# Editing a minibinder against a Thermoactinomycetaceae recombinase protein

The binder covered a mixed surface: a helical face bearing charged and aliphatic side chains, a largely hydrophobic patch of strands and loops, and the target's amino terminus. The target was a resolvase/invertase-type recombinase catalytic domain-containing protein from Thermoactinomycetaceae, possibly just one domain of it. All structures and binding outcomes here were computed by a model, not measured.

Target sequence: MRLFSEMNREELRREIERLEEEMRRARRNGFVSELEILRQRINLAKSYLTDPNQIRPGAKYEVEGSDKPFFVEYLRGVMAWGHWEGDAEPVALPIGILKPLGPED

Starting binder: MSEEVRELRRLVLKLLPEVEAGADPEIAKEIAEAFREAAEKAENEKLKKEIEEGVGGFESLLEKHPSDEVAQLLSMAFLFYILSVLKKH

Co-folded model of the target and the binder:
Amino acid sequence: MRLFSEMNREELRREIERLEEEMRRARRNGFVSELEILRQRINLAKSYLTDPNQIRPGAKYEVEGSDKPFFVEYLRGVMAWGHWEGDAEPVALPIGILKPLGPED
Amino acid sequence: MSEEVRELRRLVLKLLPEVEAGADPEIAKEIAEAFREAAEKAENEKLKKEIEEGVGGFESLLEKHPSDEVAQLLSMAFLFYILSVLKKH
Repeated sequence: MRLFSEMNREELRREIERLEEEMRRARRNGFVSELEILRQRINLAKSYLTDPNQIRPGAKYEVEGSDKPFFVEYLRGVMAWGHWEGDAEPVALPIGILKPLGPED
Repeated sequence: MSEEVRELRRLVLKLLPEVEAGADPEIAKEIAEAFREAAEKAENEKLKKEIEEGVGGFESLLEKHPSDEVAQLLSMAFLFYILSVLKKH
């Protein structure tokens, strides 16, 4: 298995497809505990596909799978550090699950 | 927010930059053991179950893919899973 950082965009997309197949196999075989970890691996792979320059510190983003926006304070590697709307506690998210607000792109 | 949730969040946020800098199967095993121990002490039964489930999945995947590079990625994935669990509590 190769590092995501060593893959070009086409290779990363194929790896995501492979991980999605691995999830389907795990679901089919009843390996429920692996599903959530594999989902986070996919989120990480998507983060390597995300141009970090498209994520602006000080901005608010929609998050895949969440109904709460996330305020980005700073980036480090493939992570955005910040906090959920309505929560002062700092946390981190993989940048690949951050989405622009609204239809403005 | 309960003290156990706050303590677990603190641990995850401490580990994330360390794992990002480098992890191998031994470090990944130590992480799994730490969270299994935390789950044993957990008072919230739903939280306990979710942590145990994540540790089990993490360990299962580590056995299938024992390289240093995969251990780092799985450890990061596991820590983000724990954060997603803690967000619900």

The 89-residue binder engaged through helices 1, 3 and 4. Each variant was made from the best design so far, called the baseline.

## L13Y and V70F

Binder Leu13, in helix 1, lay against target Trp81 and Val91, and Val70, in helix 4, against target Met1. Predicted binding was greatly weakened, so the baseline stood. Tyr13 added a hydrogen bond to the target's Ala92 backbone and Phe70 reached target Arg41, but binder Ser60 and Phe78 lost packing. The larger rings may have disturbed the fit elsewhere.

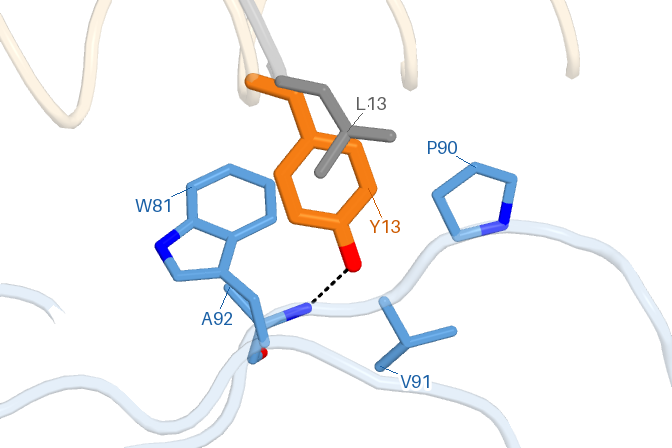
L13Y beside target Trp81, Val91 and Ala92, with the old side chain gray, the new one orange and target residues blue. Throughout, dashed lines are the polar contacts of just the one model drawn; the discussion ignores those that don't recur across predictions.

## L13F and E53S

Binder Leu13 was replaced along with Glu53, which leaned on target Ser33 from helix 3. The computed verdict was strongly detrimental. The binder could not be placed reliably, leaving no contacts to explain why.

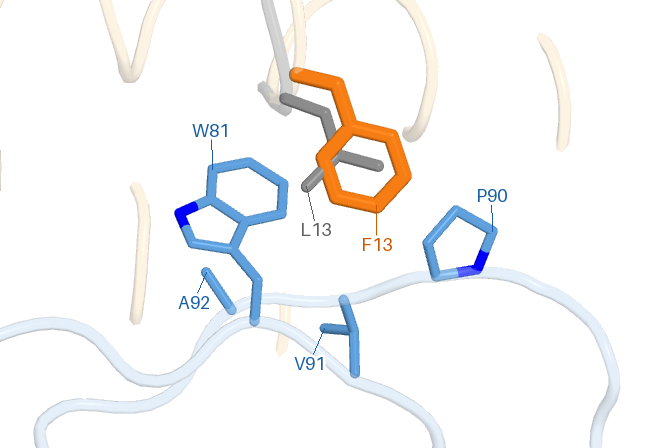
L13F near target Trp81 and Val91.

## G57Y and Y81I

Binder Gly57, in helix 3, grazed target Ser33, Glu34 and Ile37, while Tyr81, in helix 4, covered target Glu36 and Ile37. Relative to the baseline, modelled binding deteriorated sharply. No dependable pose emerged; tyrosine may simply have needed more room than glycine left.

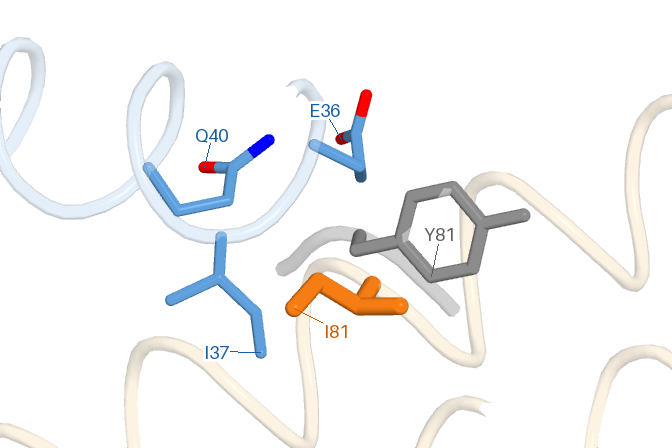
Y81I beside target Glu36, Ile37 and Gln40.

## G54Y and L73W

Binder Gly54, in helix 3, just reached target Ile37, and Leu73, in helix 4, rested on target Phe4. The prediction was for much weaker binding. The docking was uncertain, though crowding by either large ring seemed plausible.

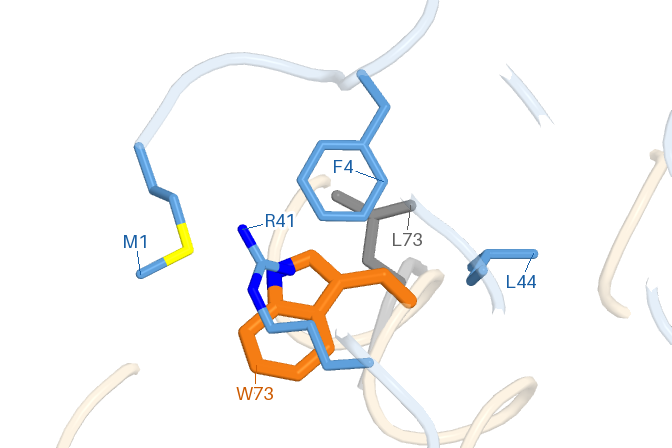
L73W among target Met1, Phe4, Arg41 and Leu44.

## R9D and L74V

Binder Arg9, in helix 1, lay along target Glu89 and Val91, and Leu74, in helix 4, along target Arg41. The pair was predicted to be highly detrimental. Without a trustworthy pose, repulsion between the new aspartate and target Glu89 remained only a guess.

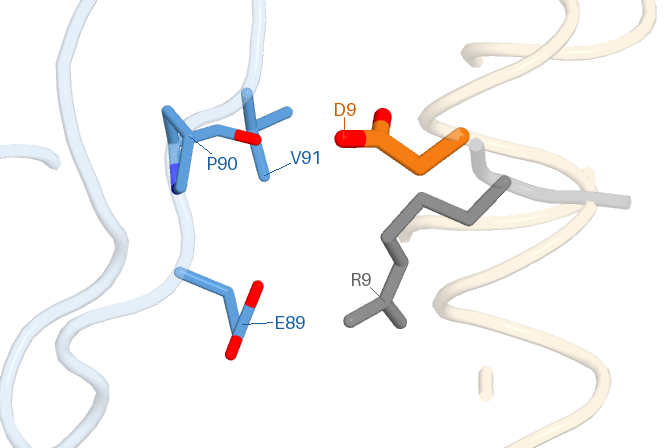
R9D near target Glu89, Pro90 and Val91.

## P17R and E20R

In binder helix 1, Pro17 touched target Trp81 and Glu20 formed a salt bridge with target Arg76. Expected binding fell far below the baseline. No clear arrangement was found, perhaps because two new positive charges sat poorly near that arginine.

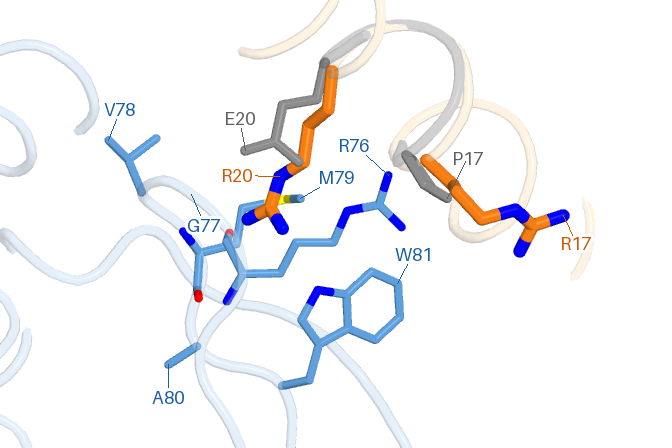
P17R and E20R overlaid on the baseline pose, near target Arg76, Met79 and Trp81.

## S60R and A77R

Binder Ser60, in helix 3, hydrogen-bonded to target Glu34, and Ala77, in helix 4, nestled against target Gln40 and Arg41. Computed binding was severely weakened. The complex was unresolved, but an arginine replacing Ala77 would probably bring unwelcome bulk and charge beside target Arg41.

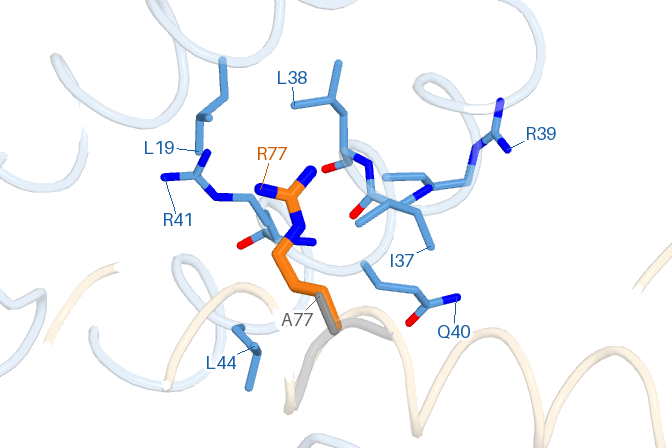
A77R overlaid on the baseline pose, near target Ile37, Gln40 and Arg41.

## E69P and Y81F

Binder Glu69, early in helix 4, touched target Leu3, and Tyr81 lay on target Glu36 and Ile37. The predicted effect was beneficial, and both edits entered the baseline. Pro69 contacted target Arg2 as well as Leu3, while Phe81 kept the tyrosine's partners without its hydroxyl. Proline often suits a helix's first turn, but neither edit could be credited alone.

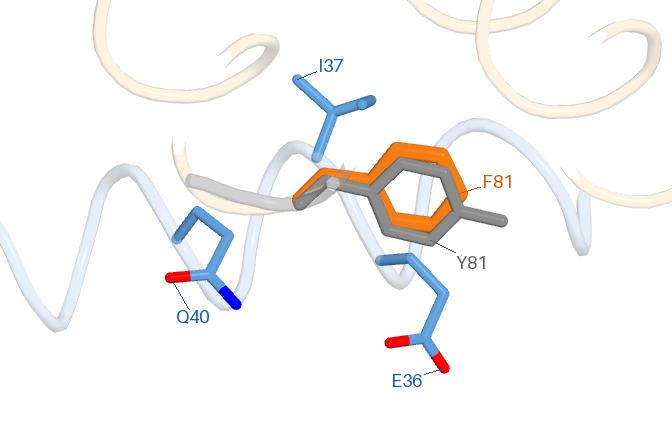
Y81F beside target Glu36, Ile37 and Gln40.

## E20S and L83V

Binder Glu20 now hydrogen-bonded to the target's Val78 backbone, and Leu83, in helix 4, brushed target Ala92. Against the new baseline, predicted binding deteriorated greatly. There was no reliable structure to inspect, though serine may have been too short to keep that bond.

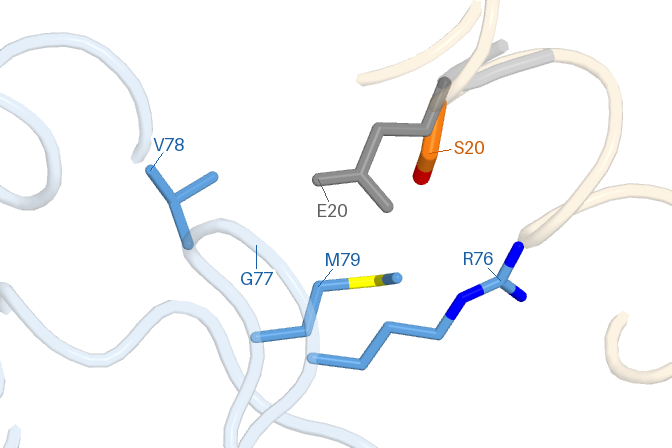
E20S overlaid on the baseline pose, near target Arg76, Val78 and Met79.

## R9Y and G57N

Binder Arg9 now formed a salt bridge with target Glu89, while Gly57 still skimmed target Ser33, Glu34 and Ile37. Modelled binding came out far weaker. The pose was indeterminate, but losing the charge pair was a plausible cost.

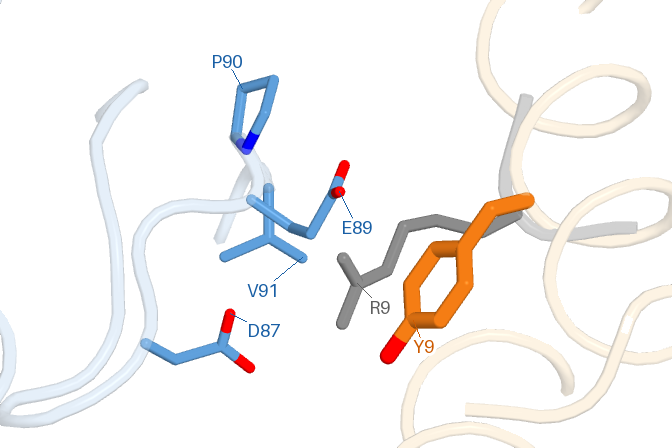
R9Y overlaid on the baseline pose, near target Asp87, Glu89 and Val91.

## M1W and E53Q

The binder's terminal Met1 lay against target Glu89, and Glu53 scarcely met target Ser33. The computed verdict was detrimental. Gln53 settled against Ser33 and binder His65 gained a hydrogen bond to target Glu22, but Trp1 found no lasting partner. Binder Arg6 also lost its salt bridge to Glu89, so losses around that target residue may have outweighed the gains.

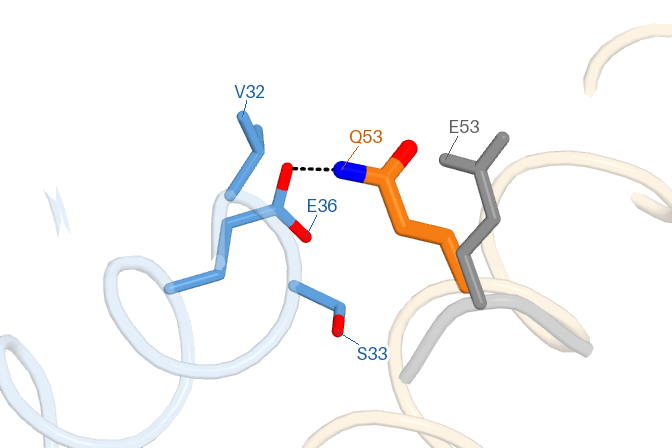
E53Q beside target Val32, Ser33 and Glu36.

## L13F and K87Y

Binder Leu13 spanned target Trp81 and Val91, and Lys87, late in helix 4, lay on target Trp84. Predicted binding dropped steeply from the baseline. Tyr87 kept Trp84 and hydrogen-bonded to target Lys68, but Phe13 lost Val91. Binder Pro17 also left target Trp81, and binder Arg6 lost its salt bridge, suggesting that helix 1 had been unseated.

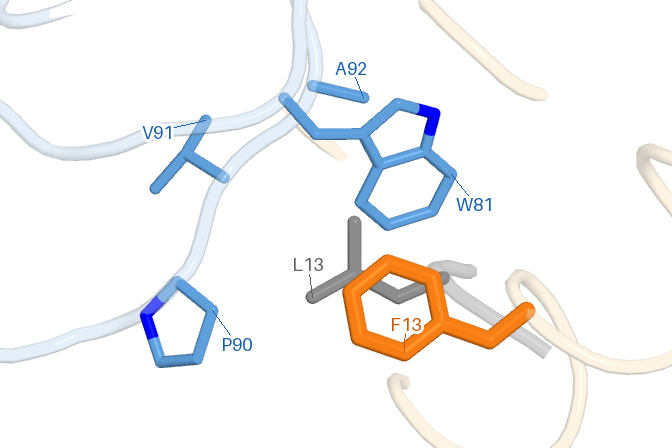
L13F beside target Trp81, Pro90 and Val91.

## R9W and P69M

Binder Arg9 paired with target Glu89, and Pro69 sat against target Arg2 and Leu3. Binding was predicted to be much weakened. No credible pose resulted; as with aspartate and tyrosine, removing the positive charge at position 9 may have mattered.

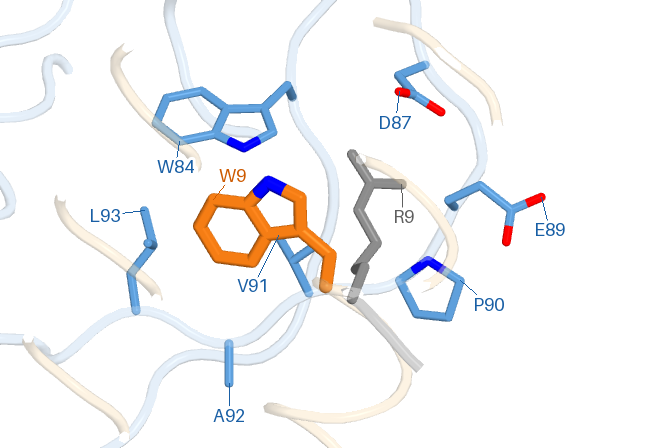
R9W near target Trp84, Glu89 and Val91.

## P69Y and K87I

At opposite ends of binder helix 4, Pro69 touched target Arg2 and Leu3, and Lys87 touched target Trp84. The modelled effect was detrimental. Both replacements kept those partners, and Tyr69 added hydrogen bonds to the target backbone at Arg2 and Phe4, so the contacts did not explain the decline.

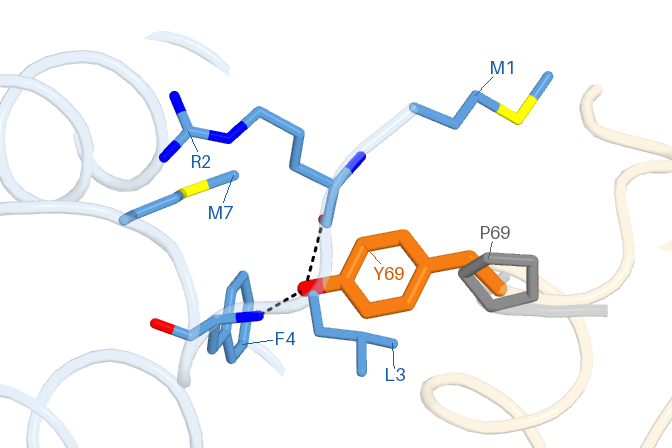
P69Y beside target Arg2, Leu3 and Phe4.

## E53N and P69E

Binder Glu53 lightly touched target Ser33, while Pro69, here returned to glutamate, lay on target Arg2 and Leu3. Predicted binding stayed about the same, and the baseline was kept. Asn53 remained peripheral and Glu69 only grazed target Met1 and Leu3. Binder Leu73 gained target Leu3, while binder Leu61 lost target Leu38. Proline therefore seemed dispensable, at least alongside Asn53.

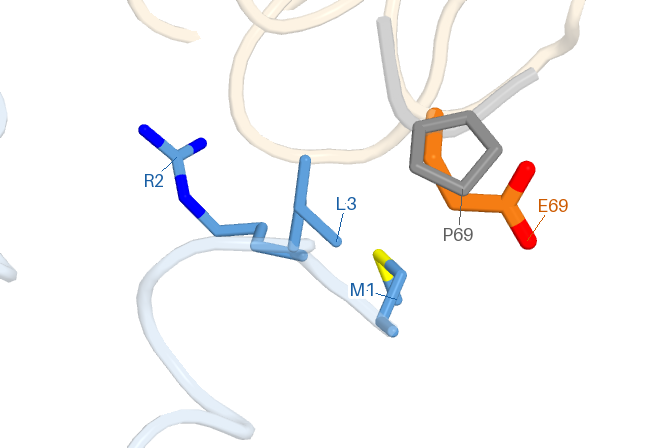
P69E beside target Met1, Arg2 and Leu3.

## M1P and G57A

Binder Met1 touched target Glu89, and Gly57 hovered over target Ser33, Glu34 and Ile37. Computed binding improved, and both edits were carried forward. Pro1 made no persistent contact, whereas Ala57 packed against Ser33 and Glu34. Binder Glu20 gained target Met79, although binder Ser60 lost its hydrogen bond and Leu61 lost packing. A helix-favoring methyl may have fitted where tyrosine and asparagine did not, but its effect was not isolated.

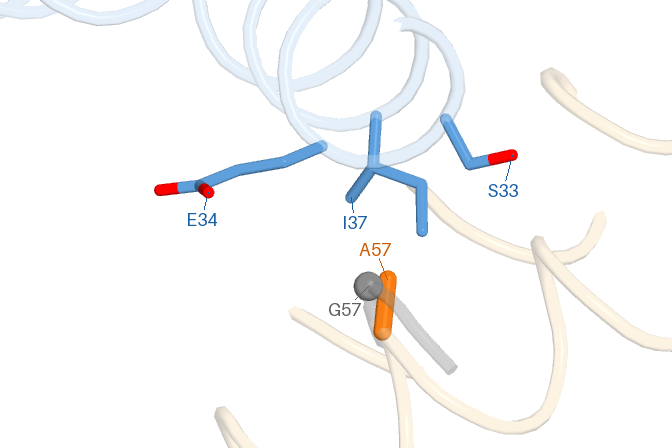
G57A beside target Ser33, Glu34 and Ile37.

## E53D and L73S

Binder Glu53 brushed target Ser33, and Leu73 lay against target Met1 and Phe4. The predicted verdict was beneficial, and both edits joined the baseline. Asp53 stayed peripheral, while Ser73 retained Phe4 and hydrogen-bonded to target Arg41. Binder Leu61 regained its packing and Lys64 its salt bridge to target Glu34, though binder Glu20 and Phe80 shed some contacts. A small polar group may have suited the space beside Arg41 better than leucine or tryptophan, but Asp53 could also have contributed.

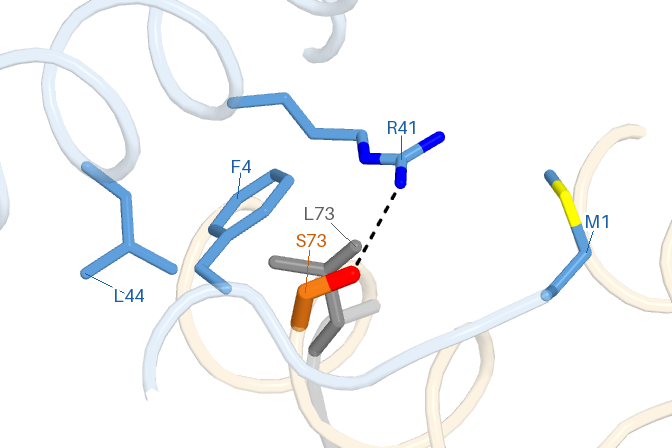
L73S among target Met1, Phe4, Arg41 and Leu44.

## The resulting design

The best design carried M1P, E53D, G57A, E69P, L73S and Y81F, and was predicted to bind far better than the start, with a confidently modelled interface.

Final binder: PSEEVRELRRLVLKLLPEVEAGADPEIAKEIAEAFREAAEKAENEKLKKEIEDGVGAFESLLEKHPSDPVAQSLSMAFLFFILSVLKKH

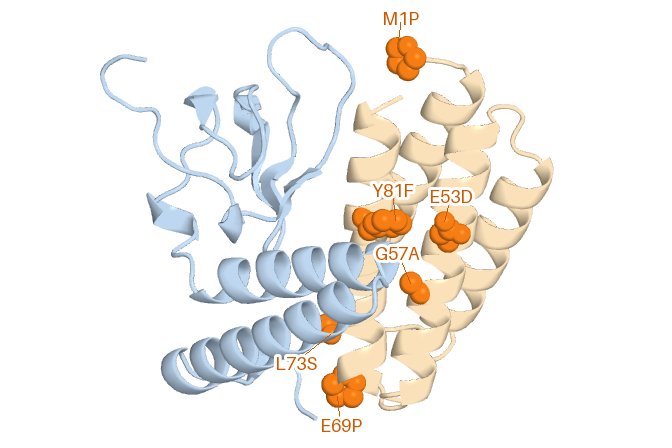
The whole final complex, with the target pale blue, the binder pale orange and side chains that differ from the start as orange spheres.

## What this target wanted

Because edits came in pairs, preferences at single positions remained inferences. On binder helix 1, the predictions favored a positive Arg9 against target Glu89, an aliphatic Leu13 across target Trp81 and Val91, and Glu20 reaching the target's Val78 backbone. Nonpolar Leu16 and Pro17 covered target Met79 and Trp81.

On binder helix 3, they favored a small Ala57, a hydrophobic Leu61 and a positive Lys64 around target Glu34. On helix 4, they favored a small polar Ser73 and a compact Ala77 beside target Arg41, with hydrophobic Leu74 and Met76 nearby. Aromatic Phe80 covered target Met79, Leu93 and Pro94, and Phe81 covered target Glu36 and Ile37. Binder Pro69 and Lys87 met the target's amino terminus and Trp84, respectively.

The predictions argued against aromatics at binder position 13, removing the charges at 9 or 20, and bulky residues at 54, 57, 73 or 77. Extra hydrogen bonds alone were a poor guide: the favored designs preserved the helix 1 core and refined helices 3 and 4 with little added bulk.